Researcher: The target is a protein kinase domain protein from Clostridium: MSKLYGDYYSGIDVINLKFIGQGTQGKVYFLPPNKVIKIFHSNRSCKDQFYILECAKNSRFFPKVYKHDDYSIVMDFVPGVNLRDYLAKNKLSKKLAFELVELVCEFERLGFTRLDIRAPHIFVQADESIIAIDPRKTFHIVQKYPKKILGTLRKFGYLDQFFSLIKNKYSDKYSHWKNL

The starting design is this minibinder: DDVDAAAEELRRRLSPAEQRAEIAKVMRRLEAAQERADDEGIDVSTLLTSRDWALIRLNIMLHQQN

A model of the two together, with the target as the first chain:
């Protein structure tokens, strides 16, 4: 059925690709051996996310983009466990706490005006490095602190531990965020 | 899957003018749903009907014909 109207995205026939999941902006399929193709619900969403990922193309915190068209982006497959699910089963380590601060610092360096990335969009790797996926409205919404990361840490009872871990190395972030 | 079949049924049942009108409406609903999903941290799929998803899929199909 799908071949009748073209299942080509970024020059790739997607009919037999393994479905990985659906996010707010689109559906994600596996492109062996180490990529995904995201097929967006709208052209606007696709163009907007591509622009953000191009702005972040040299950042270790974001997947690399390889191709795109009007409704799709081919990018790195991001393995691992999202932050919300990770914290449900694992303690907050010093390394992960520092990675979360560094992610926010990277958003600031990139000029992103919204720092409130949601925990399900942060994927924790085997070495506890992190990759952010699905950036949205990073230049159109203003949020000056990582409200949703902090809220998630509070929900799982790790907020005090987080602040204790970062207090010395990230004293400016500690001072800014601890009373919010 | 079921969304592809539903989109094809809508393409057959609606005139081109009706398709354009219905798609314009659903694309506004999609944008509003995406904003709400982002704001509330909820799954956007729960904010739209199966018919809405079929129309969104139809819009992509029509765009790709051109």
């Amino acid at each position: 059925m799908s071949k009748l109207y073209g299942d080509y995205y970024s020059g790739i026939d997607v009919i037999n690709l393994k479905f990985i999941g659906q996010g707010t902006q689109g559906k994600v399929y596996f492109l062996p051996p180490n990529k995904v193709i995201k097929i967006f619900h709208s052209n606007r969403s696709c163009k907007d996310q591509f622009y953000i990922l191009e702005c972040a193309k040299n950042s270790r915190f974001f997947p690399k983009v390889y191709k795109h068209d009007d409704y799709s982006i081919v990018m790195d497959f991001v393995p691992g466990v999202n932050l919300r699910d990770y914290l449900a089963k694992n303690k907050l380590s010093k390394k992960l706490a520092f990675e979360l601060v560094e992610l926010v610092c990277e958003f600031e360096r990139l000029g992103f005006t919204r720092l409130d990335i949601r925990a399900p969009h942060i994927f924790v790797q085997a070495d506890e490095s992190i990759i952010a996926i699905d950036p949205r409205k990073t230049f159109h919404i203003v949020q000056k602190y990582p409200k949703k990361i902090l809220g998630t840490l509070r929900k799982f009872g790790y907020l005090d531990q987080f602040f204790s871990l970062i207090k010395n190395k990230y004293s400016d972030k500690y001072s800014h965020w601890k009373n919010l | 899957d079921d969304v592809d079949a539903a989109a094809e049924e809508l393409r057959r049942r609606l005139s081109p003018a009706e398709q354009r009108a219905e798609i314009a409406k659903v694309m506004r609903r999609l944008e509003a749903a995406q904003e709400r999903a982002d704001d509330e941290g909820i799954d956007v799929s729960t904010l739209l009907t199966s018919r809405d998803w079929a129309l969104i899929r139809l819009n992509i199909m029509l765009h790709q014909q051109n």

How does it sit?

Modeller: Mainly on its second and third helices. The second lies against target T24, H41 and S42 and offers acidic side chains to target R44, R114, R136 and K137. The third meets target H41, Y5, Y9 and Y71. All structures and outcomes here are computed predictions, untested by experiment.

Researcher: We begin with Q34E+I60R. Binder Q34 hydrogen-bonds to the target's T24 backbone, and binder I60 rests on target Y9 and Y71. How would the pair change engagement?

Modeller: It greatly strengthens predicted engagement and becomes the baseline, the best design so far, against which we compare. E34 touches target T24 and Q25 and hydrogen-bonds to target S45. R60 keeps the tyrosine packing and adds hydrogen bonds to target Y9 and the F40 backbone. Those polar contacts may help, but neither edit can be credited alone.

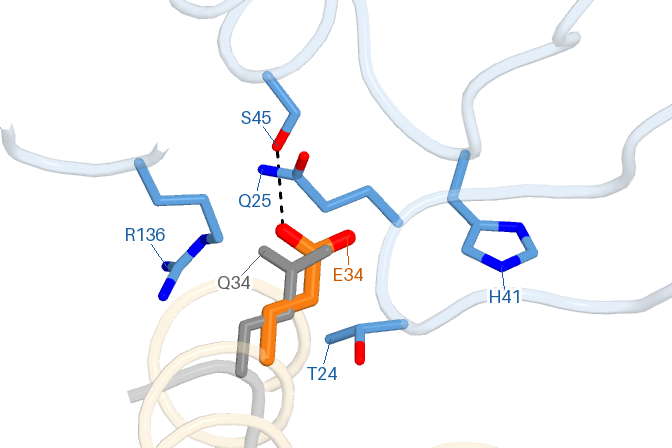
Q34E near target T24, Q25, S45 and R136, with the old side chain gray, the new one orange and target residues blue. Each close-up shows one of several predicted models, with close polar atoms joined by dashes; a bond that most other predictions lack is treated as absent in the text.

Researcher: Binder D38 now forms a salt bridge with target R136. Does D38Y improve or worsen binding?

Modeller: It improves predicted binding and joins the baseline. Y38 lies against target R118, H121 and R136, with a backbone hydrogen bond to H121. Binder E31 and E34 now pair with R136, so the ring probably adds packing while neighbours supply the charge.

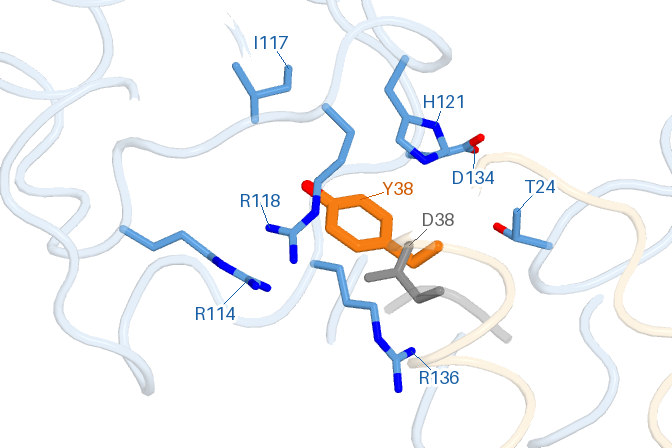
D38Y among target R114, R118, H121 and R136.

Researcher: Binder Q64 only grazes target Y5, G6 and Y9. Is Q64H good or bad for binding?

Modeller: Neither, as modelled, so the baseline stands. H64 settles against target Y5, apparently too peripheral a contact to matter.

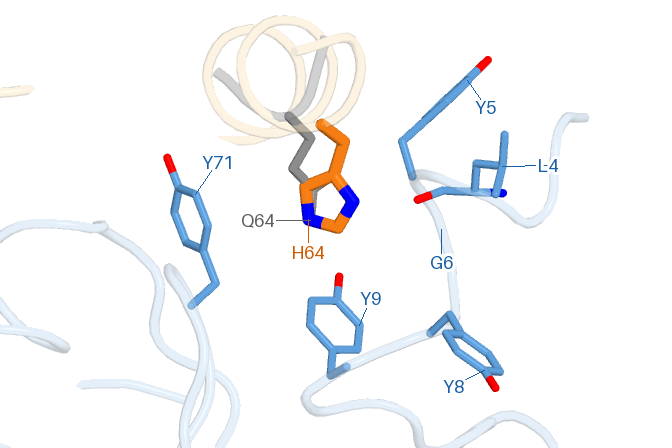
Q64H beside target Y5, G6 and Y9.

Researcher: Binder G41, in a loop, hardly reaches target R84 and P120. Characterise the outcome of G41F.

Modeller: Predicted binding is essentially unchanged, and we retain glycine. F41 does cover target P120 and H121, but that extra surface brings no evident benefit.

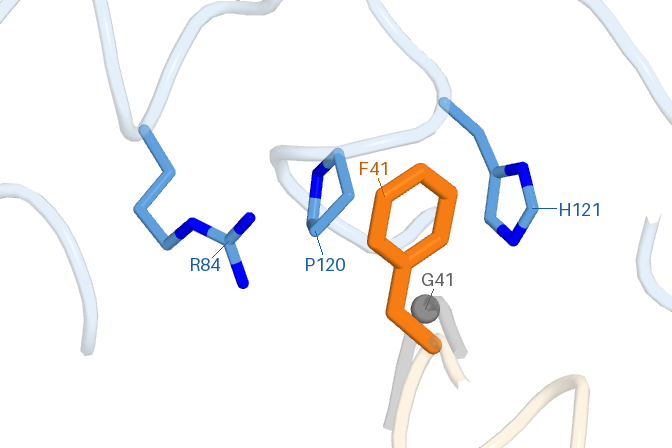
G41F near target R84, P120 and H121.

Researcher: Binder E31 and E35 both form salt bridges with target R136 and K137. Give me a call on E31R+E35Y: keep, cut or indifferent?

Modeller: Cut; predicted binding worsens sharply. R31 finds no stable partner, and Y35 merely leans on target K137. Removing acids and adding a positive charge beside this basic patch is the likely cost, though the edits' shares can't be separated.

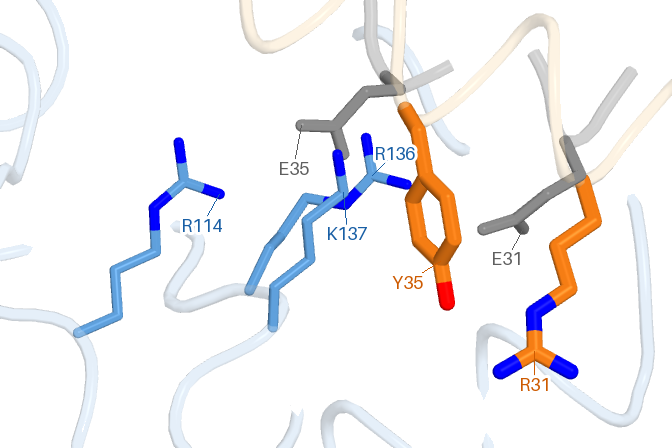
E31R+E35Y facing target R114, R136 and K137.

Researcher: Binder E34 touches target Q25, hydrogen-bonds to target S45 and pairs with target R136. What would E34G do to engagement?

Modeller: It weakens it greatly in the prediction, so E34 stays. G34 scarcely reaches target T24 and R136. Losing the side chain's polar contacts probably explains this, and glycine may also loosen the helix.

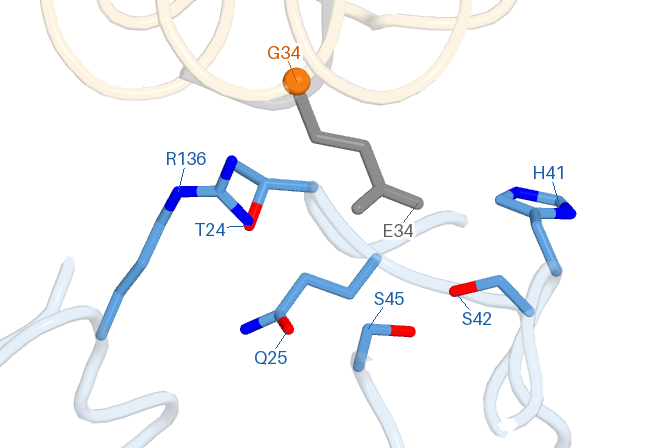
E34G near target T24, Q25, S45 and R136.

Researcher: Binder D43, in the loop, rests against target Q22. Is binding better or worse with D43S?

Modeller: Neither; the prediction looks neutral, and the baseline holds. S43 touches target Q22 too, suggesting that this contact needs no negative charge.

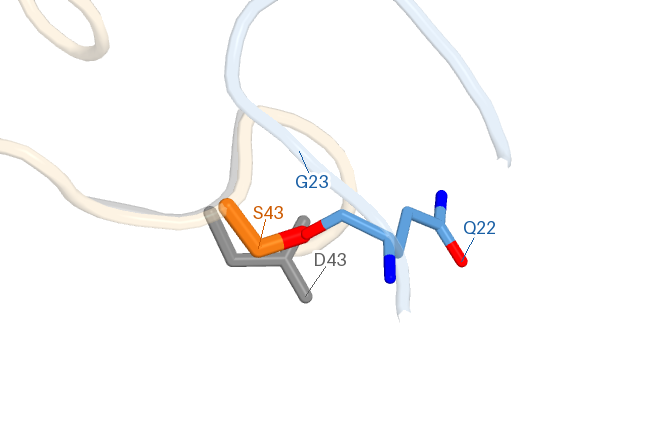
D43S beside target Q22 and G23.

Researcher: Binder E8 just brushes target Y5, as binder E40 does target R84. Good or bad: E8D+E40R?

Modeller: Neither good nor bad for predicted binding, so we leave both out. D8 has no lasting contact, and R40 still only skims target R84. Both seem too far out to contribute.

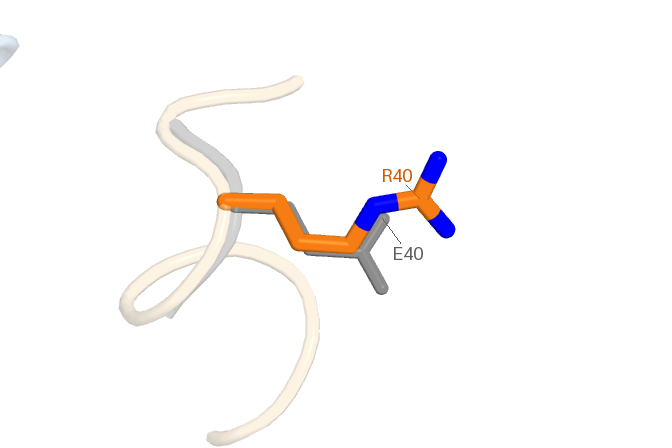
E40R, with no target residue close enough to be drawn.

Researcher: Binder A37 sits against target T24. What is the outcome of A37N?

Modeller: Heavily impaired predicted binding, so alanine remains. N37 gains a hydrogen bond to target T24, but the salt bridges from binder E31 to target R136 and binder E35 to target K137 disappear. The larger side chain may nudge the helix out of position.

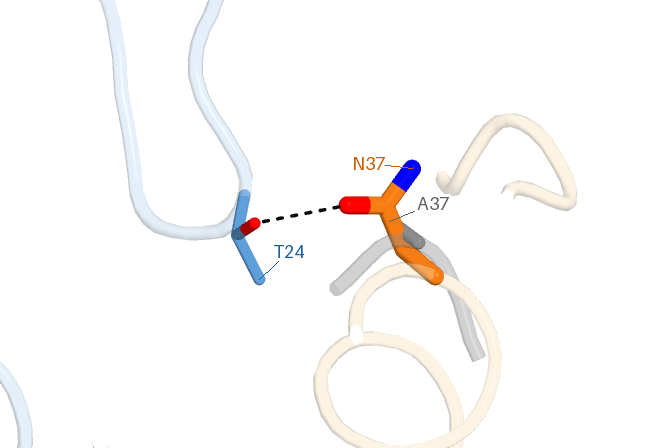
A37N against target T24.

Researcher: Binder R60 hydrogen-bonds to target Y9 and the F40 backbone, and lies on target Y71. Your call on R60E?

Modeller: Cut; modelled binding is far worse. E60 still hydrogen-bonds to target Y9 and touches Y71, but loses the bond to F40. Arginine can donate to a backbone carbonyl where glutamate cannot, and a negative charge may be unwelcome near target D70.

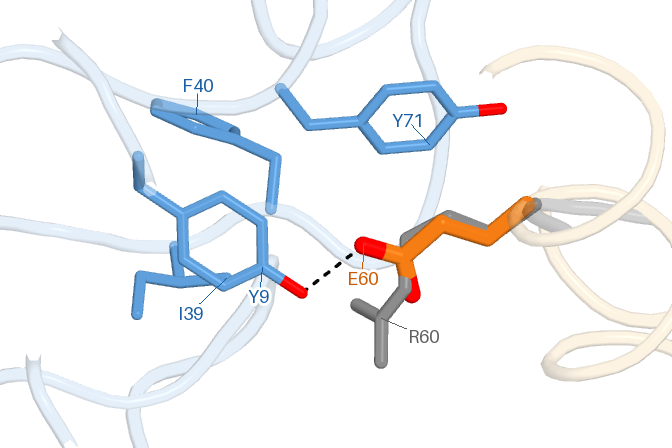
R60E among target Y9, I39, F40 and Y71.

Researcher: Binder D43 contacts target Q22, while binder Q65 has no regular partner. How would D43H+Q65V affect engagement?

Modeller: It weakens predicted engagement, and we drop the pair. H43 adds a hydrogen bond to the target's Q22 backbone, and V65 stays unengaged. The contacts don't explain the loss or show which edit causes it.

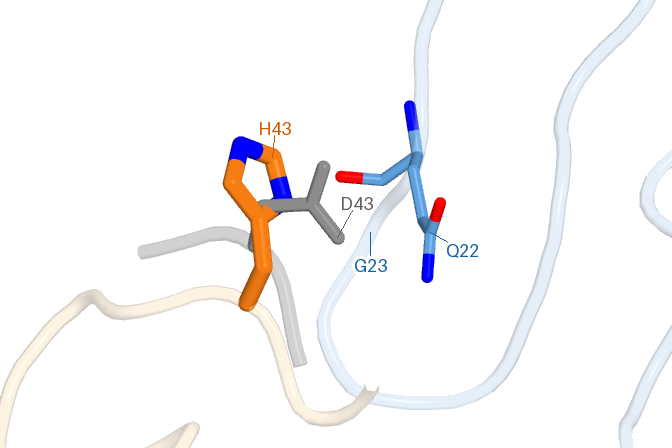
D43H beside target Q22 and G23.

Researcher: Binder Y38 lies against target R118, H121 and R136. Binder H63 hydrogen-bonds to target D70 and touches Y71. Does Y38D+H63R improve or worsen binding?

Modeller: It worsens predicted binding considerably, so neither is kept. D38 forms salt bridges with target R118 and R136, but binder E31 and E34 lose theirs to R136. R63 trades target D70 for N43. Undoing D38Y probably contributes, given the earlier round, though H63R could add harm.

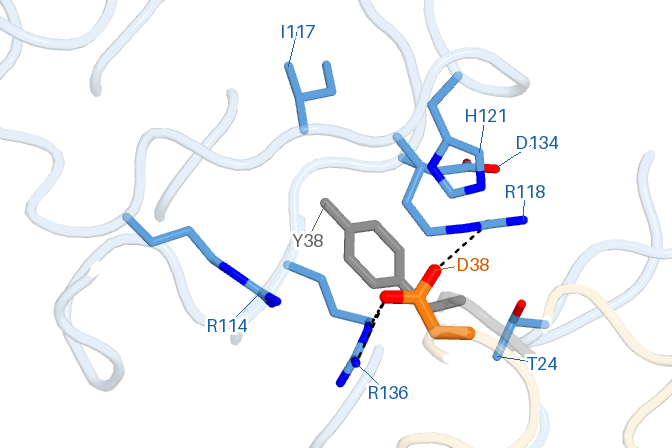
Y38D among target R114, R118, H121 and R136.

Researcher: Binder L30 nestles against target H41. Is L30K good or bad?

Modeller: Very bad, by the prediction, and we keep leucine. The variant has no reliable placement on the target, so its contacts are unknown. Plausibly, a charged side chain is costly in the nonpolar packing around target H41.

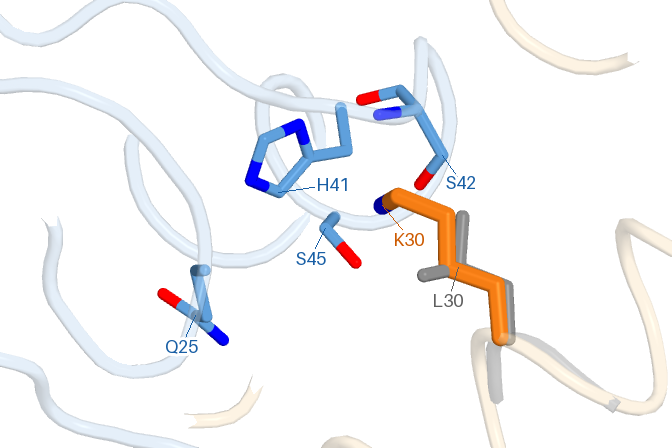
L30K, laid onto the earlier design's pose, near target Q25, H41, S42 and S45.

Researcher: Back to binder A37 and its contact with target T24. Characterise A37I.

Modeller: Severely impaired binding is predicted, and the baseline stands. The binder's position becomes too uncertain to read contacts. Since polar asparagine and nonpolar isoleucine both fare poorly, I infer that size is the problem.

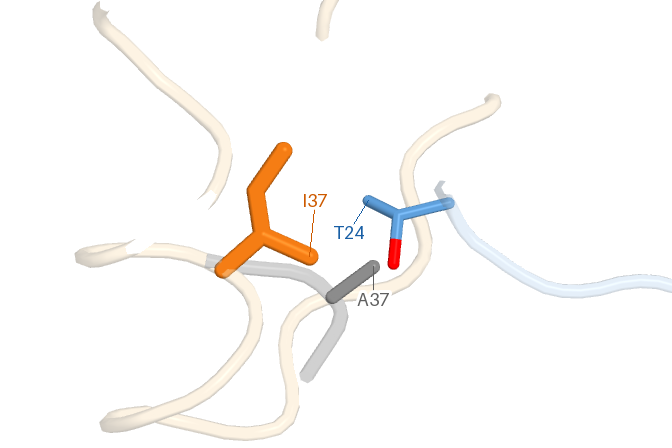
A37I next to target T24.

Researcher: The binder's own S45 lightly touches target Q22. Keep, cut or indifferent on S45T?

Modeller: Indifferent; predicted binding is flat, so serine stays. T45 sits more fully against target Q22, but the added methyl seems to earn little.

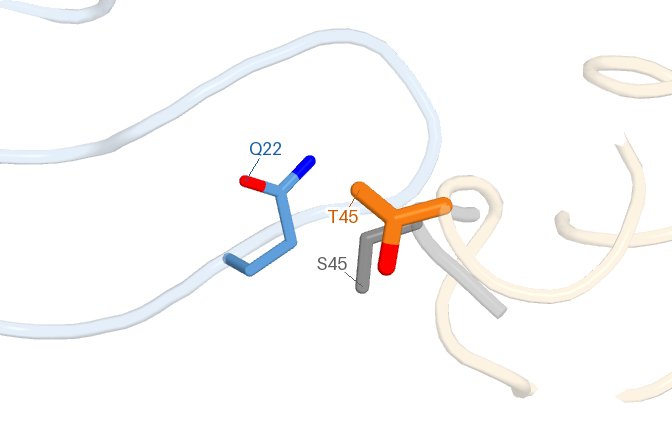
S45T beside target Q22.

Researcher: Binder E35 pairs with target R136 and K137. How would E35D change engagement?

Modeller: It strengthens predicted engagement and enters the baseline. D35 keeps those salt bridges and also lies against target K137. Binder E34 swaps its hydrogen bond from target S45 to H41, and binder D39 gains a backbone hydrogen bond with target K148, though binder E31 lets go of target R136. The shorter acid may seat the helix better while preserving the charge.

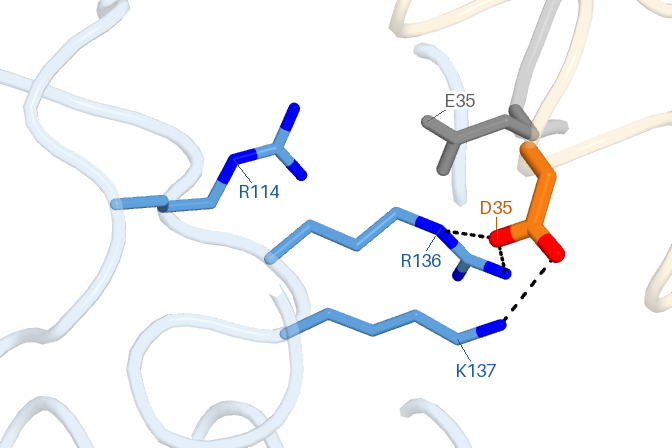
E35D facing target R114, R136 and K137.

Researcher: Binder M61 rests on target Y5. Does M61Y improve or worsen binding?

Modeller: Neither; it looks neutral in the prediction, so methionine remains. Y61 covers target L4 as well as Y5, suggesting that this site tolerates a ring without rewarding it.

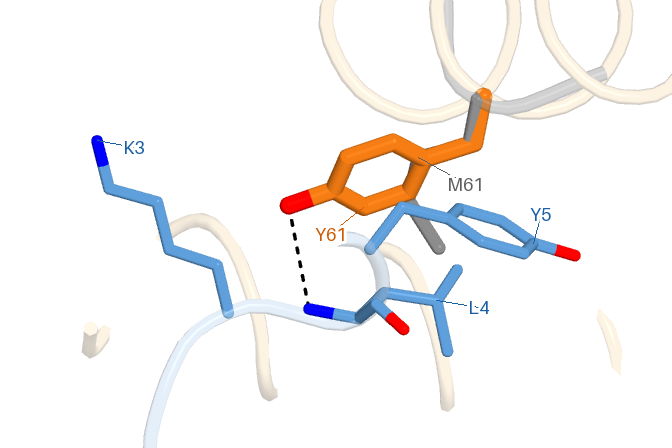
M61Y near target K3, L4 and Y5.

Researcher: Which design comes out best overall?

Modeller: The one carrying Q34E+E35D+D38Y+I60R. It is predicted to bind far better than the start, with a confidently modelled interface. Its sequence is: DDVDAAAEELRRRLSPAEQRAEIAKVMRRLEAAEDRAYDEGIDVSTLLTSRDWALIRLNRMLHQQN

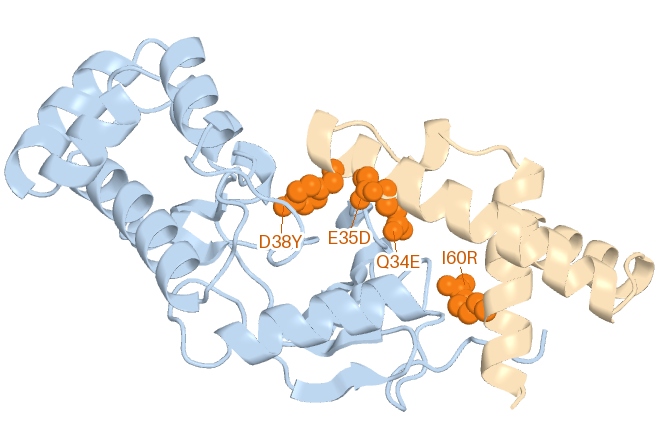
The whole final complex, with the target pale blue, the binder pale orange and side chains that differ from the start as orange spheres.

Researcher: So what does this target want from a binder?

Modeller: The predictions favor an acidic face on the second helix toward target R136 and K137: glutamate at binder 31 and 34, and the shorter aspartate at 35. Among the nearby basic residues, however, tyrosine at binder 38 does better than another acid, packing against target H121 and R136.

They also favor a small side chain at binder 37, opposite target T24, and nonpolar leucine at 30, which shares target H41 with binder W53 and I56. On the third helix, arginine suits binder 60, where it can both pack and donate hydrogen bonds near target Y9 and Y71. Binder H63 holds target D70 and Y71, though it is never changed alone.

The modelled results argue against bulk at binder 37, lysine at 30, glycine at 34, glutamate at 60, and stripping the acids from 31 and 35 together. Extra packing at binder 41, 45, 61 or 64 gains little, and a new hydrogen bond, as at 37, can cost more elsewhere than it brings.